# Nanobody replacements against D-ribose pyranase

The target is D-ribose pyranase from Actinomycetes.

Target sequence: MSNSPSNSADDNQLRKVHRMINGSVTHPDVLAALARAGHTSKVLIADGHFPAATLLSPQVPRVFLNYAPGLLSVSDVLGPLLEAVEVQDVVAATFEDGSKPPIWEDYLRLLPDHLHLGEVKGSELTTAFTDQELGLAILTGELRAASCIVLTLGLRTS

Starting nanobody, numbered sequentially along its chain: DVQLVESGGGLVNPGGSLRLSCAASGRTDSIIGMGWFRQAPGKEREFVVAILGGYLIPDAVSLEGRFTISRDNAKNTVYLQINSLRPEDTAVYYCASQEAGGLGGGFGEDDIDYWGQGTLVTVSS

Co-folded model of the target and the binder:
């Protein structure tokens, strides 16, 4: 009796939140960070090897989507995010010799045609943003090396 | 398994430079990170610099950017360039590697799967 759905009000509130969220992204912490982000804010989607504790300041909001090795991939996160927000610029990691890591096949498939995919070597990835610009880091379980991508948010028109 | 062989250690004068090499052999396709640690006499082994997943984990600020890592993918080899050598840089330098499958982006001692035997660098006083 005490553990039955006596929290019908909480259940209704969750359903109300879901009705208010009509995009491809439903993760509450991602949505909260995106809601605080303004025009020109940046989002890092990082592979599972990215040394976030070393390379990012403590003030950068983090969401951990690294449930297990390979889960989630950067591509799993990128697709829904591109549908949920307007993106004006994209920069992705390359190997140190400038060659394209395997994940670039996914980027070319997922990114809209109008976005030019910029390049940054992995050793210089943090030059793609400042602490103030970076509104969110999403840390994934992606196993492919050099699979970080940085999105610059544009104006919403919806 | 992975085997790591360091080379290039020796005696150098203060202010000089030295380049260490670490060649990996064996199951090298499982390697996601390689890097360098050092252990000075009477001190704990400490991290120097690494490449993990294609990202540079730079030397500590106290090392003042004097330690640079580079990689030759064709030879499965990493190098440590040490510039402006000081007597306090005298240590045994160890190559270290990490296998794929770990998450969290760390390259501390607990993250290392294979170690080399070390190469001694002595900087004369």
């Amino acid at each position: 009796m005490s553990n039955s759905p006596s929290n019908s009000a909480d259940d209704n509130q969750l359903r109300k939140v879901h009705r208010m969220i009509n995009g491809s992204v439903t993760h509450p912490d991602v949505l909260a960070a995106l809601a605080r982000a303004g025009h020109t804010s940046k989002v890092l989607i990082a592979d599972g090897h990215f040394p976030a504790a070393t390379l990012l300041s403590p003030q950068v909001p983090r969401v951990f989507l690294n449930y297990a090795p390979g889960l989630l991939s950067v591509s799993d996160v990128l697709g829904p995010l591109l549908e949920a927000v307007e993106v004006q610029d994209v920069v992705a990691a390359t190997f140190e010799d400038g060659s394209k890591p395997p994940i670039w096949e996914d980027y070319l498939r997922l990114l809209p045609d109008h976005l030019h995919l910029g390049e940054v070597k992995g050793s210089e990835l943090t030059t793609a943003f400042t602490d103030q610009e970076l509104g969110l880091a999403i840390l994934t379980g992606e196993l492919r090396a050099a699979s970080c991508i940085v999105l610059t948010l544009g104006l919403r028109t919806s | 398994d992975v085997q790591l062989v360091e080379s290039g250690g020796g005696l150098v004068n203060p202010g000089g430079s030295l380049r260490l090499s670490c060649a990996a052999s064996g199951r090298t396709d499982s390697i996601i990170g390689m890097g360098w640690f050092r252990q000075a006499p009477g001190k704990e082994r400490e991290f120097v610099v690494a490449i993990l997943g294609g990202y540079l984990i730079p030397d500590a600020v106290s090392l003042e950017g004097r330690f640079t890592i580079s990689r030759d993918n064709a030879k499965n080899t990493v190098y440590l360039q040490i510039n402006s050598l000081r007597p306090e840089d005298t240590a045994v330098y160890y190559c270290a590697s990490q296998e794929a499958g770990g998450l969290g982006g760390g390259f501390g001692e607990d993250d290392i799967d294979y170690w080399g035997q070390g190469t001694l660098v002595t900087v004369s006083s």

All structures and effects on binding described here come from a predictive model, and none from a laboratory measurement.

## G105M

What happens when methionine replaces the binder's Gly105, in CDR3?

The mutant ranks far lower than the starting design, which remains the reference, meaning the best design so far. Gly105 grazes target Gly48, His49, Phe50 and Pro51, whereas the mutant cannot be placed reliably. There may be no room for a long side chain so near this target loop.

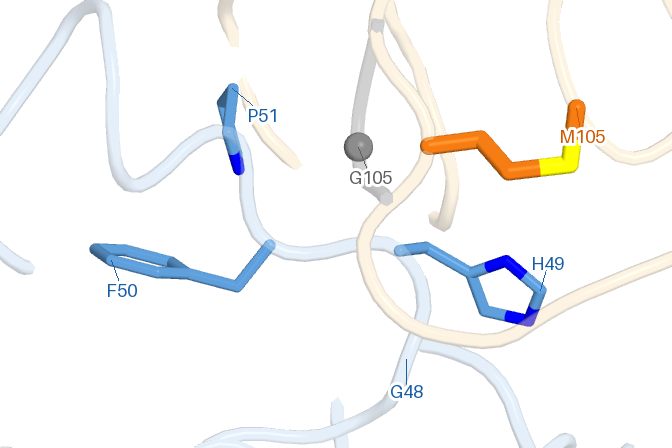
G105M overlaid on the earlier pose, with the old residue gray, the new one orange, and target Gly48, His49, Phe50 and Pro51 blue. The close-ups each come from a single predicted structure, whose polar contacts are dashed; the text follows the consensus of the predictions, so the two can differ.

## Y55E and P58G

How does the binder fare with Y55E and P58G in CDR2?

Predicted affinity falls sharply. Binder Tyr55 lies among target residues including His49, Phe50, Pro51 and Leu125, and hydrogen-bonds to Asp47 and the backbone of Ser147 and Cys148. Binder Pro58 only brushes target Leu55. The mutant has no dependable placement, plausibly because glutamate removes the ring and brings negative charge near Asp47, though P58G may contribute.

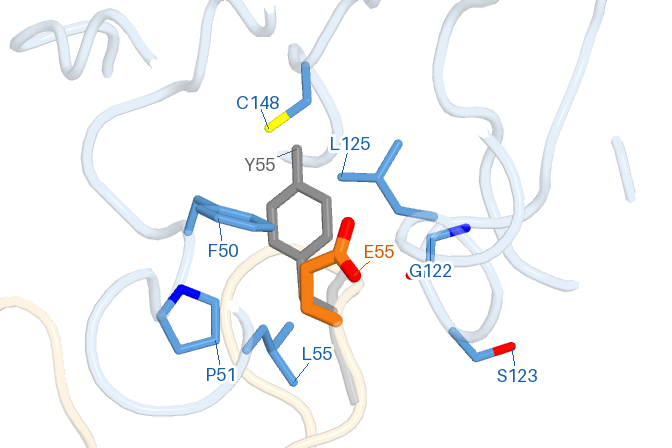
Y55E overlaid on the earlier pose, beside target Phe50, Pro51, Leu125 and Cys148.

## I32P and L52F

What follows from pairing I32P in CDR1 with L52F in CDR2?

The pair is predicted to be highly damaging. Binder Ile32 rests against target His49, which binder Leu52 just reaches, and the mutant's contacts are uncertain. Proline could distort CDR1, or phenylalanine could crowd the histidine.

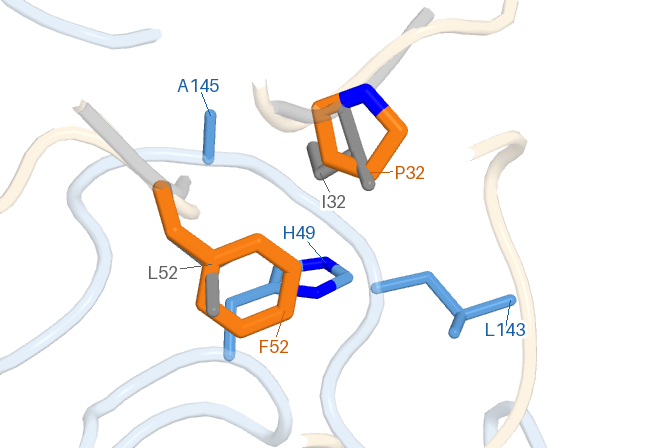
I32P and L52F overlaid on the earlier pose, near target His49, Leu143 and Ala145.

## I32L and G54H

Where does a mutant with I32L and G54H rank?

It ranks about level, so the reference stands. Binder Leu32 keeps the contact with target His49. Where Gly54 only skimmed the surface, His54 meets target Phe95, Ala145 and Ala146 and forms a backbone hydrogen bond with Ser123. However, binder Gly53 loses its hydrogen bond to target Ala146, and binder Tyr55 loses those to Ser147 and Cys148. Gains and losses may cancel.

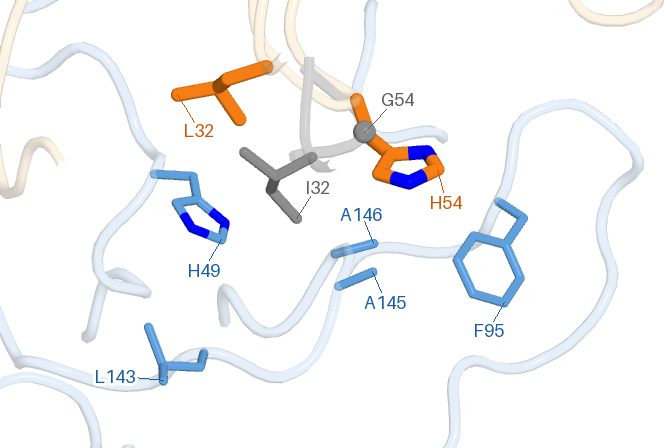
G54H and I32L with target His49, Phe95, Ala145 and Ala146.

## Y55F and G105P

What do Y55F and G105P do together?

They are predicted to be strongly deleterious, and no trustworthy bound arrangement emerges. Phenylalanine lacks the hydroxyl that binder Tyr55 offers target Asp47, while proline restricts the backbone beside target Gly48. Either could be responsible.

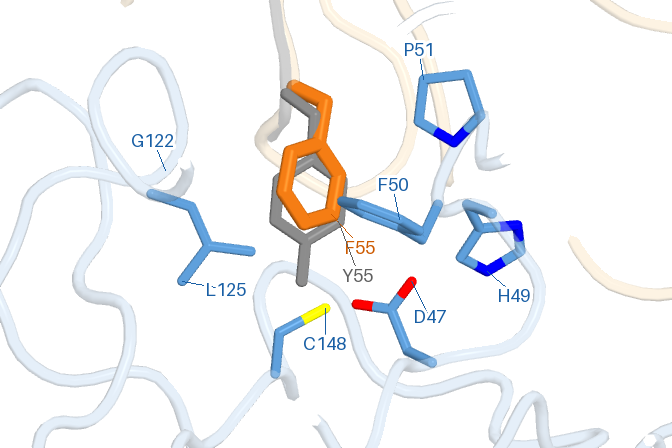
Y55F among target Asp47, His49, Phe50 and Pro51.

## P58Q and L103S

How does predicted affinity respond to P58Q and L103S?

It falls steeply, and the binder's position becomes uncertain. Binder Leu103 lies against target Gly48, Ala68, Pro69 and Gly141, a patch that small, polar serine probably covers poorly. Pro58 makes little contact, but its replacement could alter CDR2's shape.

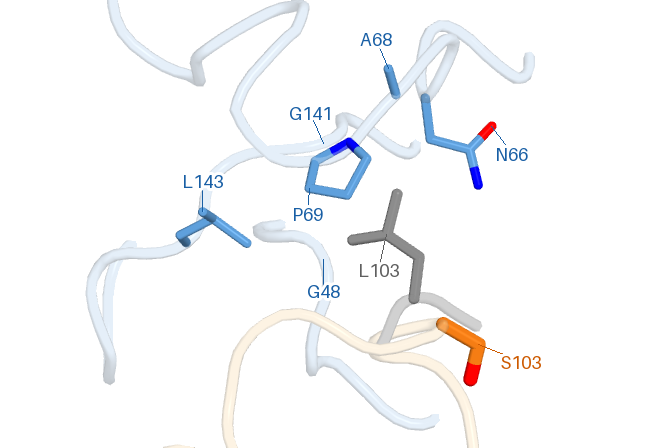
L103S overlaid on the earlier pose, near target Gly48, Ala68, Pro69 and Gly141.

## I32A and G53A

What is the effect of alanine at binder positions 32 and 53?

This mutant ranks much lower and cannot be positioned with confidence. Shortening Ile32 may weaken its contact with target His49, and adding a methyl group to Gly53 may disturb its backbone hydrogen bond with target Ala146.

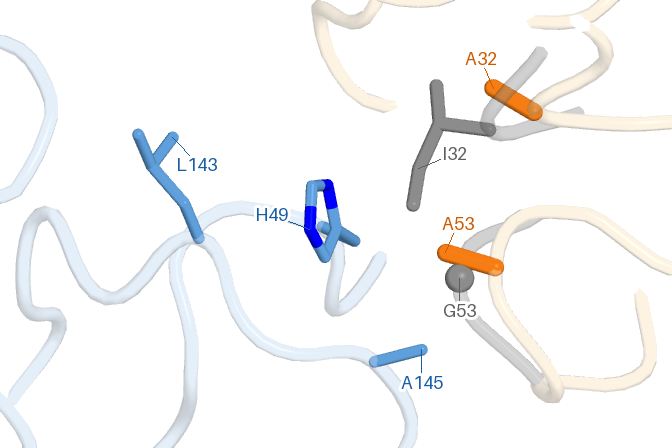
G53A and I32A with target His49, Leu143 and Ala145.

## L56F, A100P, L103I and G106T

How does the combination of L56F, A100P, L103I and G106T compare?

It ranks higher and becomes the reference. Binder Gly105 gains a backbone hydrogen bond with target Gly48. Yet Phe56 touches target Ser123 more lightly than leucine did, and Ile103 does not hold leucine's contacts in this model. Binder positions 100 and 106 make no lasting contact before or after. Proline and threonine might stiffen CDR3 in a useful shape, but no single replacement can be credited.

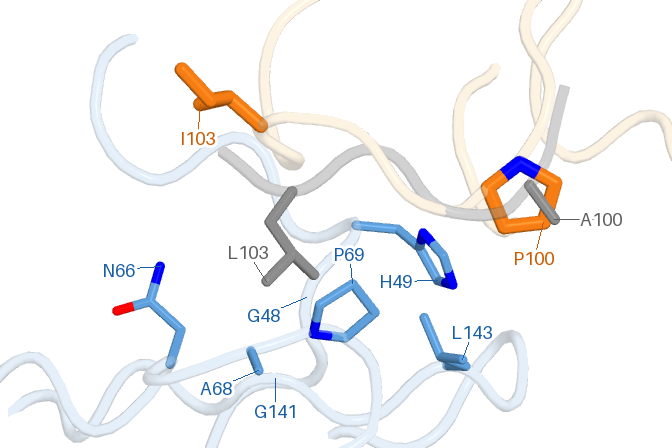
L103I and A100P with target Gly48, Asn66, Ala68 and Pro69.

## G54V

What does valine do in place of binder Gly54?

Predicted affinity rises, and G54V is carried forward. Glycine skimmed target Glu96, Gly122 and Ser123, whereas valine sits against Gly122 and Ala146. Filling this space with a compact nonpolar group appears to outweigh the losses: binder Gly53's hydrogen bond to target Ala146, and binder Tyr55's contacts with Leu125 and Ser147. Histidine, neutral earlier alongside I32L, suggests that added bulk is not always enough.

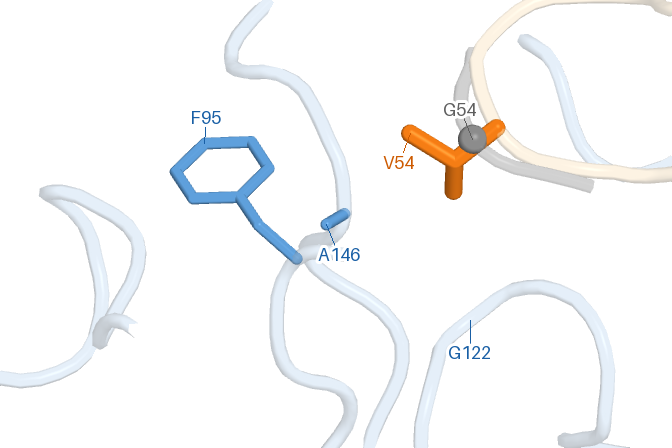
G54V with target Phe95, Gly122 and Ala146.

## G53K, Y55E, F56Y and G104K

What comes of combining G53K, Y55E, F56Y and G104K?

The set is predicted to be severely damaging, leaving no reliable complex. In the reference, binder Gly53 and Gly104 lightly touch target His49 and Gly48, respectively, and Phe56 leans on target Ser123. Lysines may not fit where the glycines sit, and glutamate again removes the Tyr55 ring, but these effects cannot be separated.

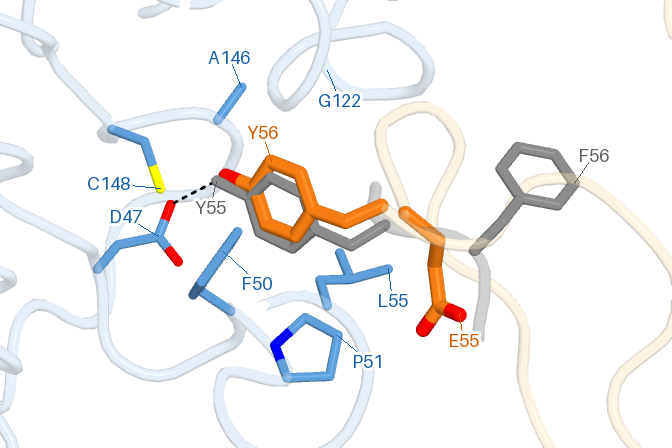
Y55E and F56Y with target Asp47, Phe50, Pro51 and Leu55.

## G102R and I112V

How do G102R and I112V in CDR3 affect the design?

They are predicted to be beneficial, and both join the reference. Binder Gly102 had no steady contact, and Arg102 only brushes target Gly48, His49 and Leu143. Binder residue 112 makes no persistent contact in either form. The contacts do not explain the gain.

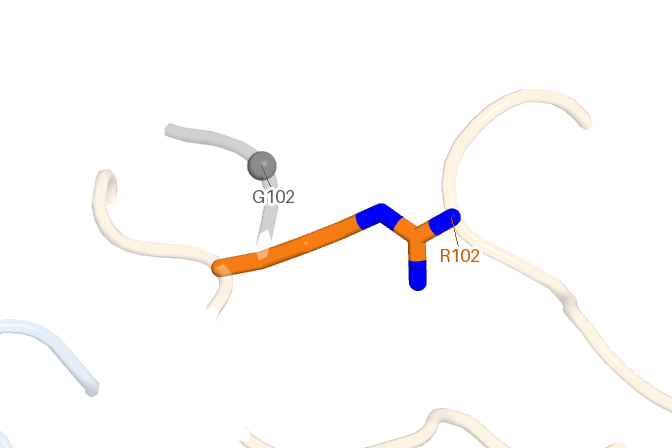
G102R with the old binder overlaid on the new pose and no target residue near enough to draw.

## I32T and Y55F

What happens when Y55F accompanies I32T?

The mutant ranks far lower. Binder Thr32 still meets target His49, and Phe55 keeps tyrosine's neighbors but loses the hydrogen bond to target Asp47. Binder Leu52 also lets go of His49, while Val54 loses the contact with target Phe95 and the backbone hydrogen bond to Ser123 that it has in the current reference. The missing hydroxyl is a likely cause, although Y55F is never tested alone.

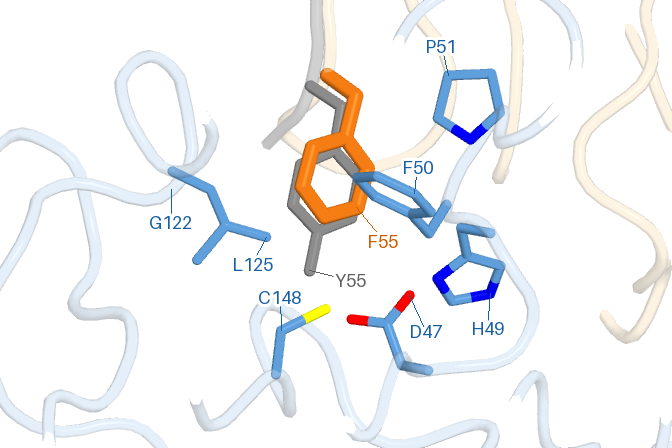
Y55F surrounded by target Asp47, His49, Phe50, Pro51 and Cys148.

## V54S, Y55M, I57F and P58V

How does CDR2 respond to V54S, Y55M, I57F and P58V?

Predicted affinity falls a long way, and the new contacts cannot be established. Serine offers less nonpolar surface than Val54, and methionine has neither the ring nor the hydroxyl of Tyr55. Phenylalanine may also fit poorly where binder Ile57 meets target Pro51 and Thr54.

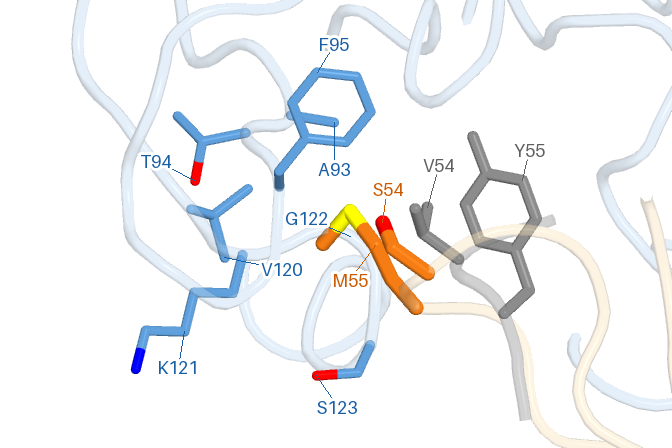
Y55M and V54S overlaid on the earlier pose, near target Phe95, Gly122 and Ser123.

## I32V, L52S, I57S and I103H

Where do I32V, L52S, I57S and I103H leave the binder?

It ranks much lower. In the current reference, binder Ile103 covers target Gly48, Asn66, Ala68, Pro69 and Gly141, and His103 holds none of them. Binder Ser57 only grazes the target, Ser52 trades target His49 for Pro51, and Val32 retains His49. Binder Val54 also loses target Phe95 and Gly122. Reduced nonpolar packing across both loops is a plausible explanation.

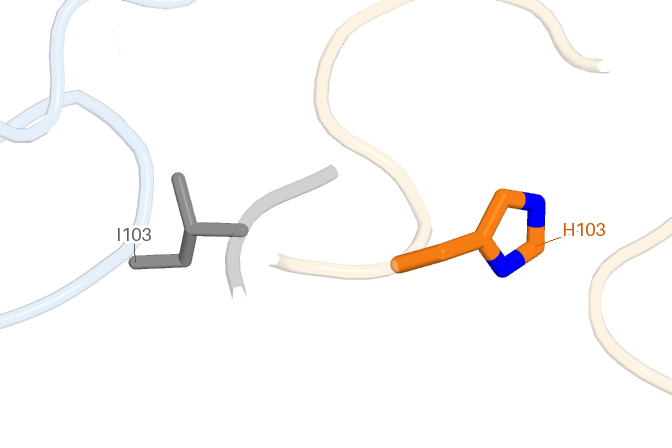
I103H with the old binder overlaid on the new pose and no target residue within drawing distance.

## L52G, V54T, F56N and G101F

What is predicted for L52G, V54T, F56N and G101F?

The set is predicted to be strongly deleterious, with no settled binding position. The CDR2 replacements reduce nonpolar surface facing target His49, Phe95 and Ser123. Phenylalanine adds bulk where binder Gly101 just reached target Pro69 and Leu143. Any of these could contribute.

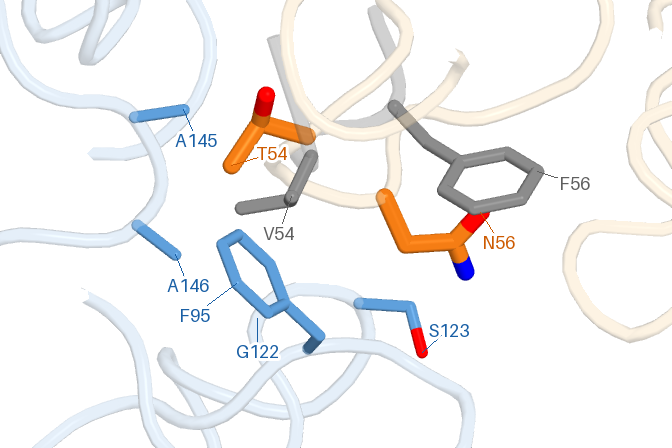
V54T and F56N with target Phe95, Gly122, Ser123 and Ala146.

## Y55M and I103R

How does a mutant carrying Y55M and I103R fare?

It ranks far lower, and its placement is unreliable. Methionine cannot reproduce tyrosine's hydrogen bond to target Asp47, and charged arginine probably suits the patch around target Ala68 and Pro69 less well than isoleucine.

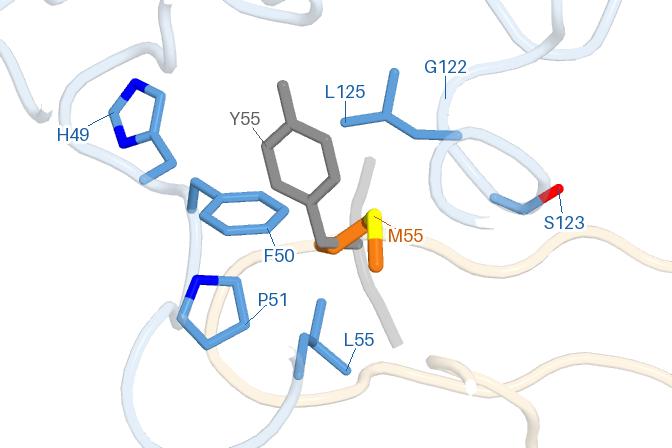
Y55M with target His49, Phe50, Pro51 and Leu125.

## What the predictions favor

The best design carries G54V, L56F, A100P, G102R, L103I, G106T and I112V. It ranks far higher than the start, and its interface is predicted with confidence.

Final sequence: DVQLVESGGGLVNPGGSLRLSCAASGRTDSIIGMGWFRQAPGKEREFVVAILGVYFIPDAVSLEGRFTISRDNAKNTVYLQINSLRPEDTAVYYCASQEPGRIGGTFGEDDVDYWGQGTLVTVSS

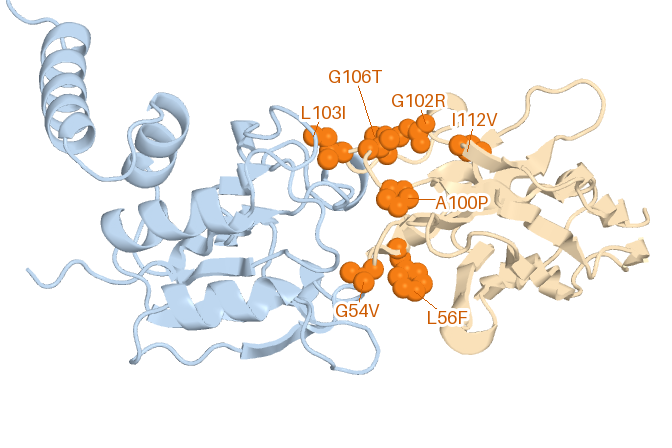
The final complex, with the target pale blue, the binder pale orange and side chains that differ from the start as orange spheres.

The predictions favor tyrosine at binder position 55, with its ring against target His49, Phe50 and Pro51 and a hydrogen bond to Asp47. Every mutant replacing it ranks far lower, though each also carries other replacements.

Around it, the models prefer nonpolar side chains. Binder Ile32 and Leu52 meet target His49, Phe56 meets Ser123, and Ile57 meets Pro51 and Thr54. Leucine appears tolerated at position 32. Binder Val54, the only replacement predicted to be advantageous on its own, fits against target Phe95, Gly122 and Ala146.

In CDR3, the predictions favor isoleucine or leucine at position 103, facing target Ala68 and Pro69, and glycines at 104 and 105, whose backbones hydrogen-bond to target Gly48. They argue against bulk at position 105 and, on the evidence of combined replacements, against putting small polar or charged side chains at the nonpolar contact positions.